The starting design is a 73-residue minibinder with two helices, and the modelling finds no reliable way to seat it on its target. That target is a transglycosylase SLT domain-containing protein from Halomonas, or possibly one domain of it. All structures and binding outcomes described here are computed rather than measured.

Target sequence: MIALPDCAIEIADYYQVPIEIVAAVRQQESGSRGQSVGRIGPNKNGTYDLGAMQVNTWWLDPQTNRNHLQQWGITERELLENECTNIAVGTWILYDNITRYGEWEAALAAYNAGSPDSPVGQQYANEVLSILGDQYQ

Starting design: MEETKEEKIERLKAIKETIVKIIKILEELIKDLSENGDEDSEEAKILKKIFNEFFLIFLFVFVQINKLEYEIS

Here is the predicted structure of the unmutated complex.
Amino acid sequence: MIALPDCAIEIADYYQVPIEIVAAVRQQESGSRGQSVGRIGPNKNGTYDLGAMQVNTWWLDPQTNRNHLQQWGITERELLENECTNIAVGTWILYDNITRYGEWEAALAAYNAGSPDSPVGQQYANEVLSILGDQYQ
Amino acid sequence: MEETKEEKIERLKAIKETIVKIIKILEELIKDLSENGDEDSEEAKILKKIFNEFFLIFLFVFVQINKLEYEIS
Repeated sequence: MIALPDCAIEIADYYQVPIEIVAAVRQQESGSRGQSVGRIGPNKNGTYDLGAMQVNTWWLDPQTNRNHLQQWGITERELLENECTNIAVGTWILYDNITRYGEWEAALAAYNAGSPDSPVGQQYANEVLSILGDQYQ
Repeated sequence: MEETKEEKIERLKAIKETIVKIIKILEELIKDLSENGDEDSEEAKILKKIFNEFFLIFLFVFVQINKLEYEIS
């Protein structure tokens, strides 16, 4: 399991998102080496995935997201360059998903695919949860 | 007199702690409504919306503190 900075522990505790889920998502998104993967894309819808938690630029777009983060000073550059900000945003998205869908399998599927019902997202959720299973071994 | 970055960080940390207290109060009010069978009431819906807005505000304040601490490190 990839190590997280202290700021991630604080934010995960605050949002009541299990730190092990945050760590597993970071590992899945940044790979087993624990490095930021930078700006990845474009995806088919023209968005990019940013940094350690691969935060999607959808969250920054005022036309597609009523709670767009740029109005709060959270920019693409900040998400790429500040690991603590990146992980905090990713953790907030996980919180938003778990409150909406009620189960971590669904919340993780939505993190990847925008919906708990996508087979691609469901496979992503299985991969993240398998990282937790490896941790117990 | 212009506020230093260190003074601004301290003020923002105090704001963050106040937000945490507000969130805990909202959480208790929402829990009370649920225990009384009022979880579908308009009051409960409004409180849950306000609760979620404070969680977003917390994220913003947290990010501003990190940004300033990074600048002075």

Each variant is made from the working design, the best one so far, and compared with it. Changes always refer to binder residues.

## Variant 1: F58R

F58R, in helix 2, is predicted to impair binding. It replaces an aromatic ring with a flexible, positively charged side chain. Neither version has a dependable placement on the target, so no contact can explain the difference, and F58 stays.

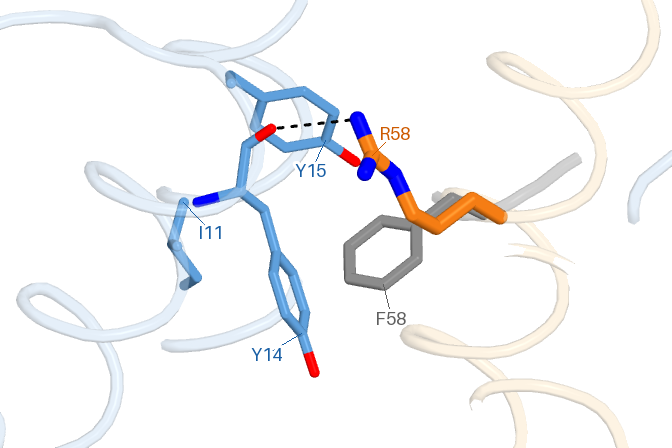
F58R is shown near target I11, Y14 and Y15, with the old side chain in gray, the new one in orange and target residues in blue. Only one of the repeated predictions is pictured each time, with dashes for its possible hydrogen bonds; a bond that most other predictions lack is treated as absent in the text.

## Variant 2: K16R

For K16R, in helix 1, the predicted effect is negative. Arginine keeps the positive charge but spreads it over a broader group. The binder's position remains uncertain, leaving the cause unknown, and lysine is retained.

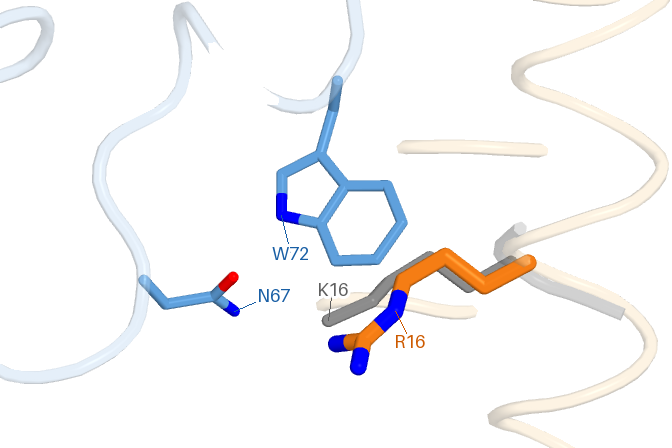
K16R is shown near target N67 and W72, with the old binder laid onto the new pose.

## Variant 3: E27T/F51V/L59W/K67Y

Together, E27T/F51V/L59W/K67Y are predicted to impair binding. They remove a charge from each helix, shrink one hydrophobic side chain and enlarge another. With still no trustworthy pose, the changes cannot be judged separately, and all are discarded.

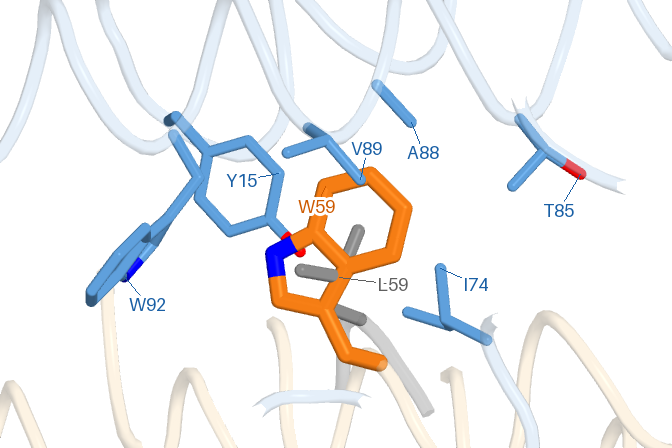
L59W is shown with target Y15, I74, T85, A88, V89 and W92.

## Variant 4: I23T/F58Y

I23T/F58Y is predicted to improve binding greatly, and a defined interface appears. On helix 1, T23 rests against target Y14 and hydrogen bonds to it. On helix 2, Y58 lies against target I11, Y14 and Y15 and hydrogen bonds to target E10.

Each change adds a hydroxyl while keeping some nonpolar surface. That plausibly suits a patch where tyrosine rings lie beside polar groups, although neither change can be credited alone. This variant becomes the working design.

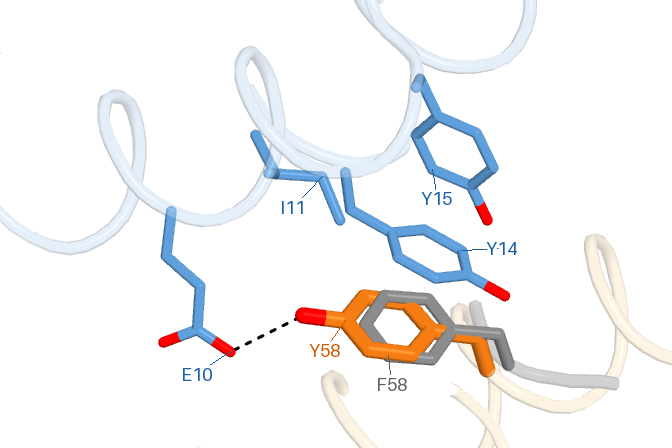
F58Y is shown with target E10, I11, Y14 and Y15.

## Variant 5: F60H/V63H

The predicted effect of F60H/V63H, both in helix 2, is negative. F60 touches target L69, W72 and I74, whereas H60 reaches only W72. H63 keeps the valine's contacts with target I74 and T85, adds target E78, and hydrogen bonds to T85 and the target backbone at G73. Binder Q64 also gains a bond to the backbone of target W72.

The new bonds may not repay the cost of taking polar histidines out of water and placing them against a largely hydrophobic surface. The pair is rejected.

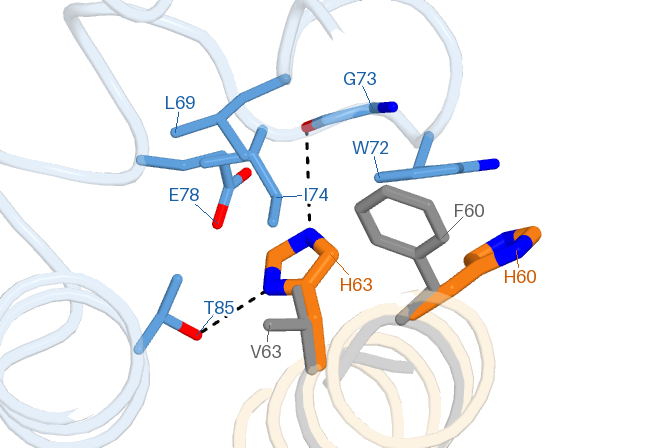
V63H and F60H are shown with target L69, W72, G73, I74, E78 and T85.

## Variant 6: I19L/E27F/L59I/F60W

I19L/E27F/L59I/F60W has a strongly negative predicted effect, and the binder no longer docks convincingly. In the working design, I19 grazes target Y14, E27 hydrogen bonds to target Q16, L59 sits against target A88, V89 and W92, and F60 covers the patch around target W72.

Phenylalanine cannot make the glutamate's hydrogen bond, and the other changes alter the shape of hydrophobic side chains. Any of them could contribute, and none is kept.

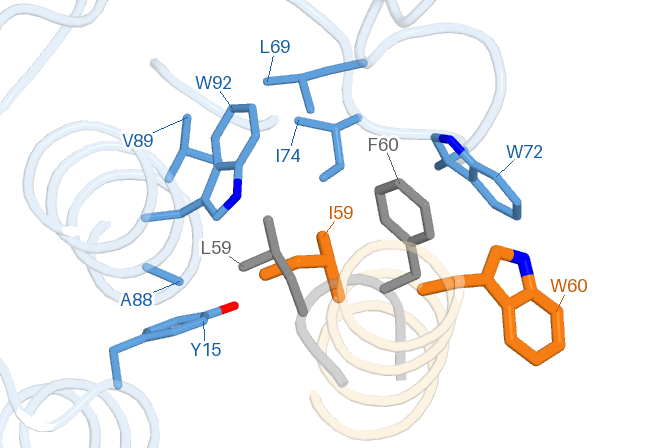
L59I and F60W are shown with target Y15, L69, W72, I74, A88, V89 and W92.

## Variant 7: I19F/L56I

With I19F/L56I, binding is predicted to be greatly impaired. F19, like the isoleucine before it, only brushes target Y14. On helix 2, L56 packs against target W92, but I56 hardly reaches it. Nearby, binder Y58, L59 and F60 lose contact with target Y15, V89 and L69, respectively.

Isoleucine branches closer to the backbone than leucine, which may spoil the fit along this helix. The working design is unchanged.

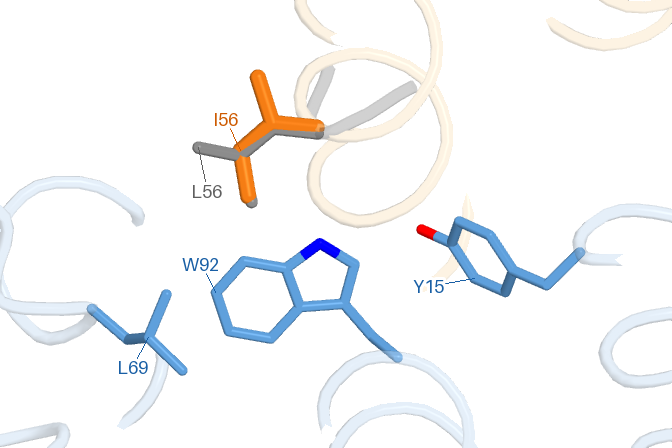
L56I is shown with target Y15, L69 and W92.

## Variant 8: I19F

I19F alone is predicted to impair binding. Contact with target Y14 is marginal before and after, so the interface offers no explanation, and I19 stays. The loss is smaller than with I19F/L56I, which suggests that L56I adds a penalty of its own.

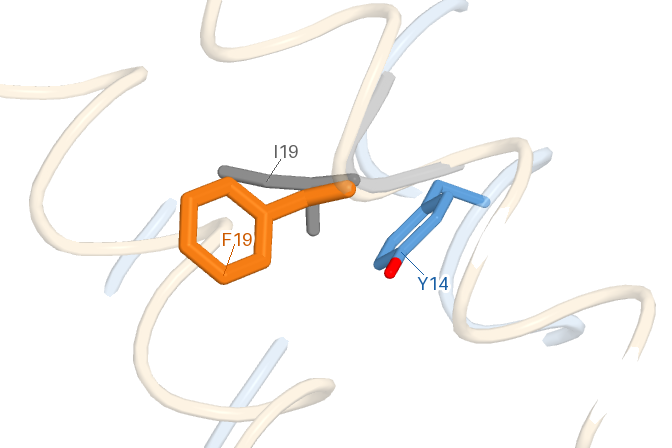
I19F is shown beside target Y14.

## Variant 9: F60I

For F60I, the predicted effect is positive. The smaller side chain keeps its contact with target W72 but gives up target L69 and I74. Further along helix 2, F62 exchanges target C7 for C84, and N66 gains a hydrogen bond to target T85. Binder Y58 loses contact with target I11.

Position 60 itself touches less of the target, so the benefit may come from a compact hydrophobic residue letting the helix settle differently. F60I is carried forward.

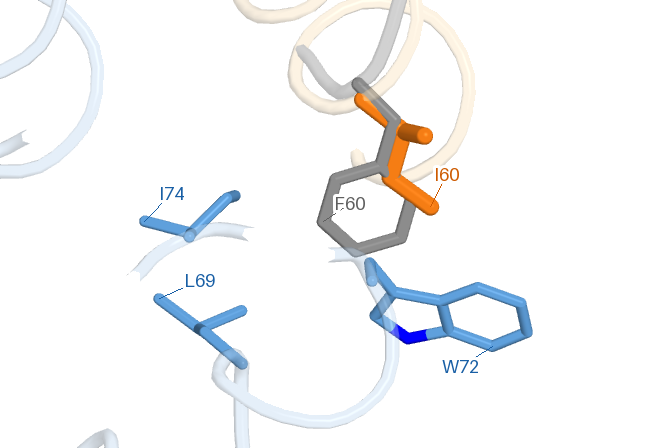
F60I is shown with target L69, W72 and I74.

## Variant 10: I19M

I19M is predicted to impair binding severely. The faint contact with target Y14 disappears, and binder N66 loses its bond to target T85, while binder Y58 and F62 regain target I11 and C7.

These shifts hardly account for so large a loss. Since phenylalanine also fares badly here, isoleucine may support the packing of the binder's own helices. It is retained.

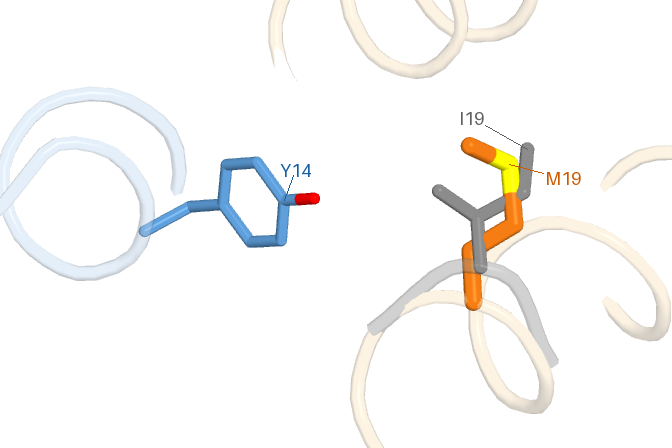
I19M is shown beside target Y14.

## Variant 11: V20I/F51K/F55D/L56Y

The combination V20I/F51K/F55D/L56Y is predicted to improve binding. I20 lies against target Y14, as the valine does. Where F51 only skims target Q16 and Y95, K51 hydrogen bonds to Y95. D55 preserves the phenylalanine's packing against target Y14, Y15 and Y95 and its backbone bond to Y15, while adding hydrogen bonds to Y14 and Y95.

L56 touches only target W92. Y56 extends to target L69 and W72 as well, and hydrogen bonds to W72 and the backbone of target N67. Elsewhere, binder Y58 and F62 regain target I11 and C7. Binder N52 and Y58 lose their bonds to target Y95 and E10, and L59 loses contact with target I74.

The likely lesson is that the target's tyrosines offer hydroxyls for polar partners as well as rings for packing, while its tryptophan patch has room for an aromatic residue at 56. No single change is isolated, and all four enter the working design.

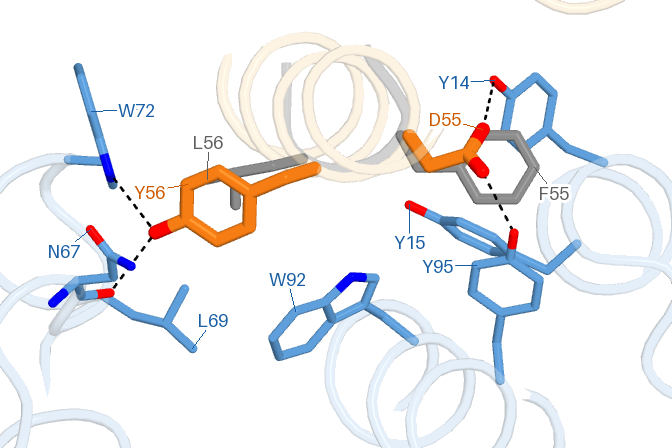
F55D and L56Y are shown with target Y14, Y15, N67, L69, W72, W92 and Y95.

## Variant 12: Y70D

Y70D, near the end of helix 2, has an essentially neutral predicted effect. Packing against target N82 gives way to a hydrogen bond with the same residue, while binder Y58 and K67 lose contact with target Y15 and E78. The gains and losses may cancel, and Y70 stays.

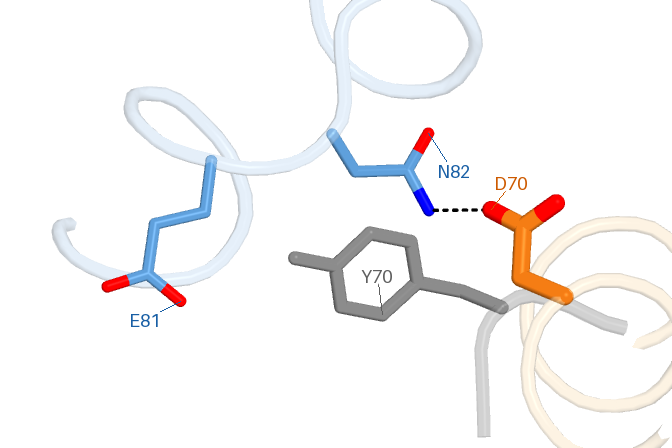
Y70D is shown with target E81 and N82.

## Variant 13: K51Y/L59V

K51Y/L59V is predicted to impair binding. Y51 makes only glancing contact with target Y95, losing the lysine's hydrogen bond. V59 keeps the backbone bond to target Y15 and the contacts with target A88 and W92, but now packs against Y15 in place of target V89.

The missing bond, the shorter reach of valine, or both could be responsible. Neither change is adopted.

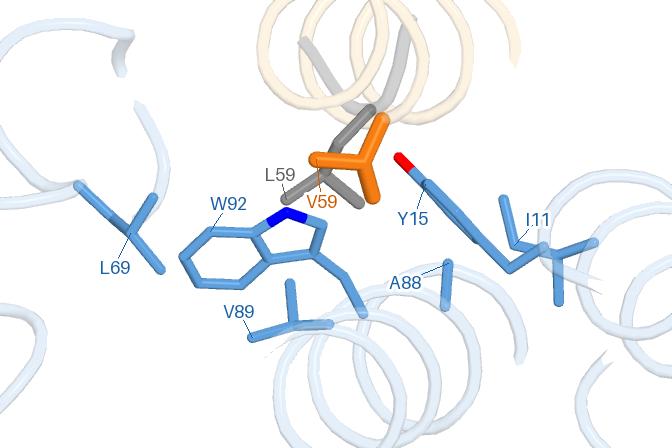
L59V is shown with target I11, Y15, L69, A88, V89 and W92.

## Variant 14: K67H/Y70L

Predicted binding is about the same with K67H/Y70L. H67 hydrogen bonds to target E78, which the lysine simply rests against, and L70 takes over the tyrosine's contact with target N82. This end of helix 2 appears to tolerate varied chemistry. The working design keeps K67 and Y70.

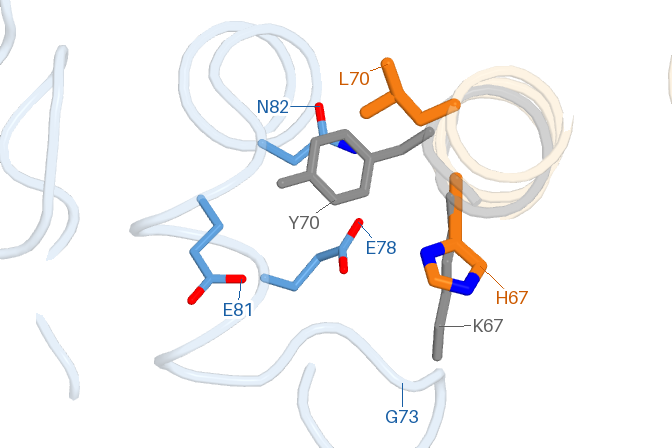
K67H and Y70L are shown with target G73, E78, E81 and N82.

## Variant 15: I60Y

The predicted effect of I60Y is strongly negative. Tyrosine still touches target W72, but neighboring binder Y56 loses its hydrogen bond to W72 and its contact with target L69. Binder L59 also loses its backbone bond to target Y15. Binder Y58 recovers its bond to target E10, evidently without making up the loss.

A large ring at 60 probably crowds Y56, one helical turn away. This agrees with the earlier predicted advantage of isoleucine over phenylalanine, and I60 remains.

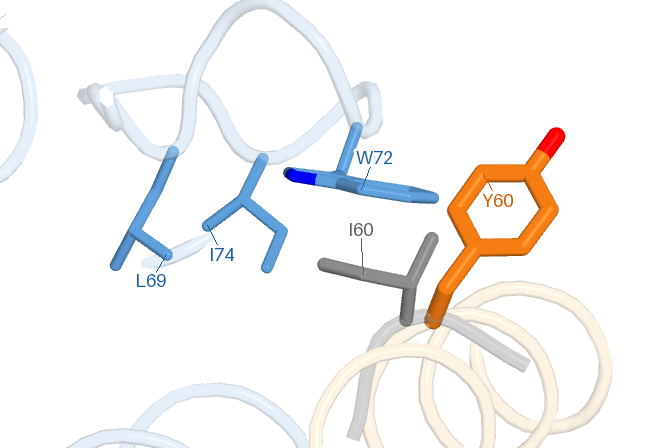
I60Y is shown with target L69, W72 and I74.

## Variant 16: F54W

F54W, in helix 2, leaves predicted binding practically unchanged. F54 just grazes target Y14, W54 has no lasting contact with the target, and binder Y58 loses touch with target Y15. The position seems too peripheral for a larger ring to help, so F54 stays.

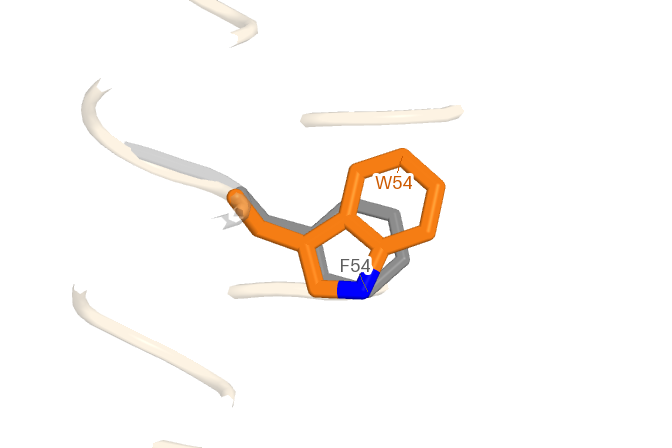
F54W is shown with no target residue close enough to be drawn.

## Variant 17: I19V/I20M/N52L/I60M

I19V/I20M/N52L/I60M is predicted to impair binding greatly. V19 loses the slight contact with target Y14, M20 still packs against Y14, and position 52 makes no persistent contact in either form. M60 adds target I74 to its contact with target W72, while binder Y58 loses target Y15.

These modest differences do not explain the outcome. Replacing I19 is a suspect, given the earlier results, but it is not isolated here. The set is discarded.

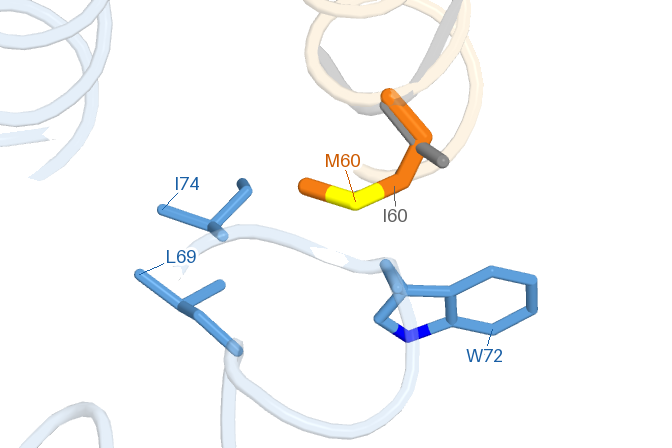
I60M is shown with target L69, W72 and I74.

## Variant 18: N66L

For N66L, the predicted effect is negligible. In the working design, the backbone of N66 hydrogen bonds to target N82, whereas L66 packs against target C84. A polar contact and a nonpolar one seem to serve about equally well here, and N66 is retained.

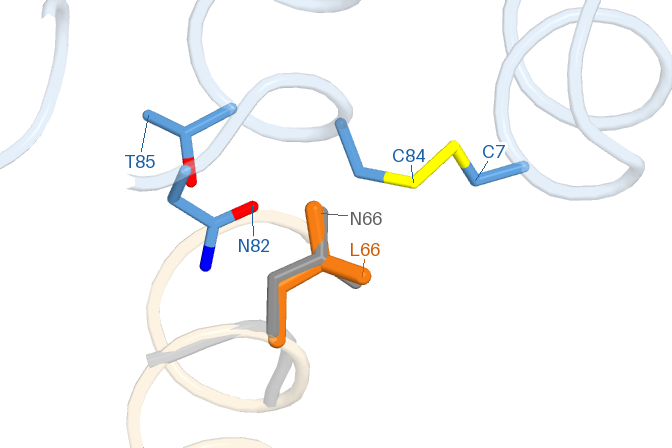
N66L is shown with target C7, N82, C84 and T85.

## Variant 19: Q64N

Q64N makes little difference to predicted binding. Asparagine is shorter than glutamine but carries the same amide group, and it still hydrogen bonds to the backbone of target W72. That preserved bond probably explains the tolerance, and Q64 stays.

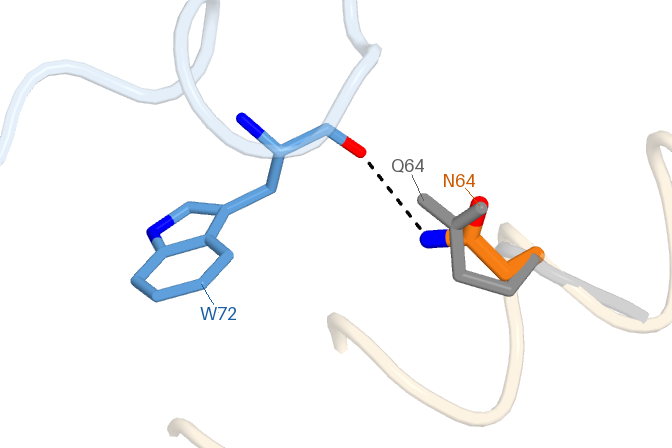
Q64N is shown with target W72.

## The final design and its target

The best design overall is variant 11, which carries V20I/I23T/F51K/F55D/L56Y/F58Y/F60I relative to the start. It is predicted to bind far better than the starting design, with a confidently modelled interface.

Final design: MEETKEEKIERLKAIKETIIKITKILEELIKDLSENGDEDSEEAKILKKIKNEFDYIYLIVFVQINKLEYEIS

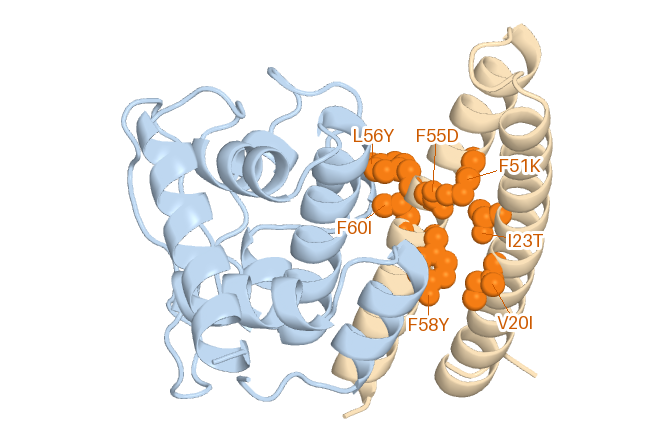
The whole final complex is shown with the target in pale blue, the binder in pale orange and the side chains that differ from the start as orange spheres.

The predictions favor a binder that lays helix 2 across two neighboring patches. At target Y14, Y15 and Y95, they favor packing combined with hydrogen bonding: aspartate at binder position 55, lysine at 51 and tyrosine at 58. Helix 1 assists, with I20 against target Y14, the small polar T23 bonded to Y14, E27 bonded to target Q16, and K16 in a salt bridge with target E10.

At target L69, W72 and W92, the predictions favor a tyrosine at 56 that both packs and hydrogen bonds, beside a compact hydrophobic isoleucine at 60. Nonpolar binder residues fill out the interface: L59 against target A88, V89 and W92, F62 against target C7, E10, I11 and A88, and V63 against target I74 and T85. Several of these residues were changed only in groups or never varied, so their individual contributions remain uncertain.

Binder positions 54, 64, 66, 67 and 70 accept the alternatives tried with little predicted effect. The predictions argue against aromatic rings at 60, isoleucine at 56, paired histidines at 60 and 63, and replacing I19, even though that residue scarcely meets the target.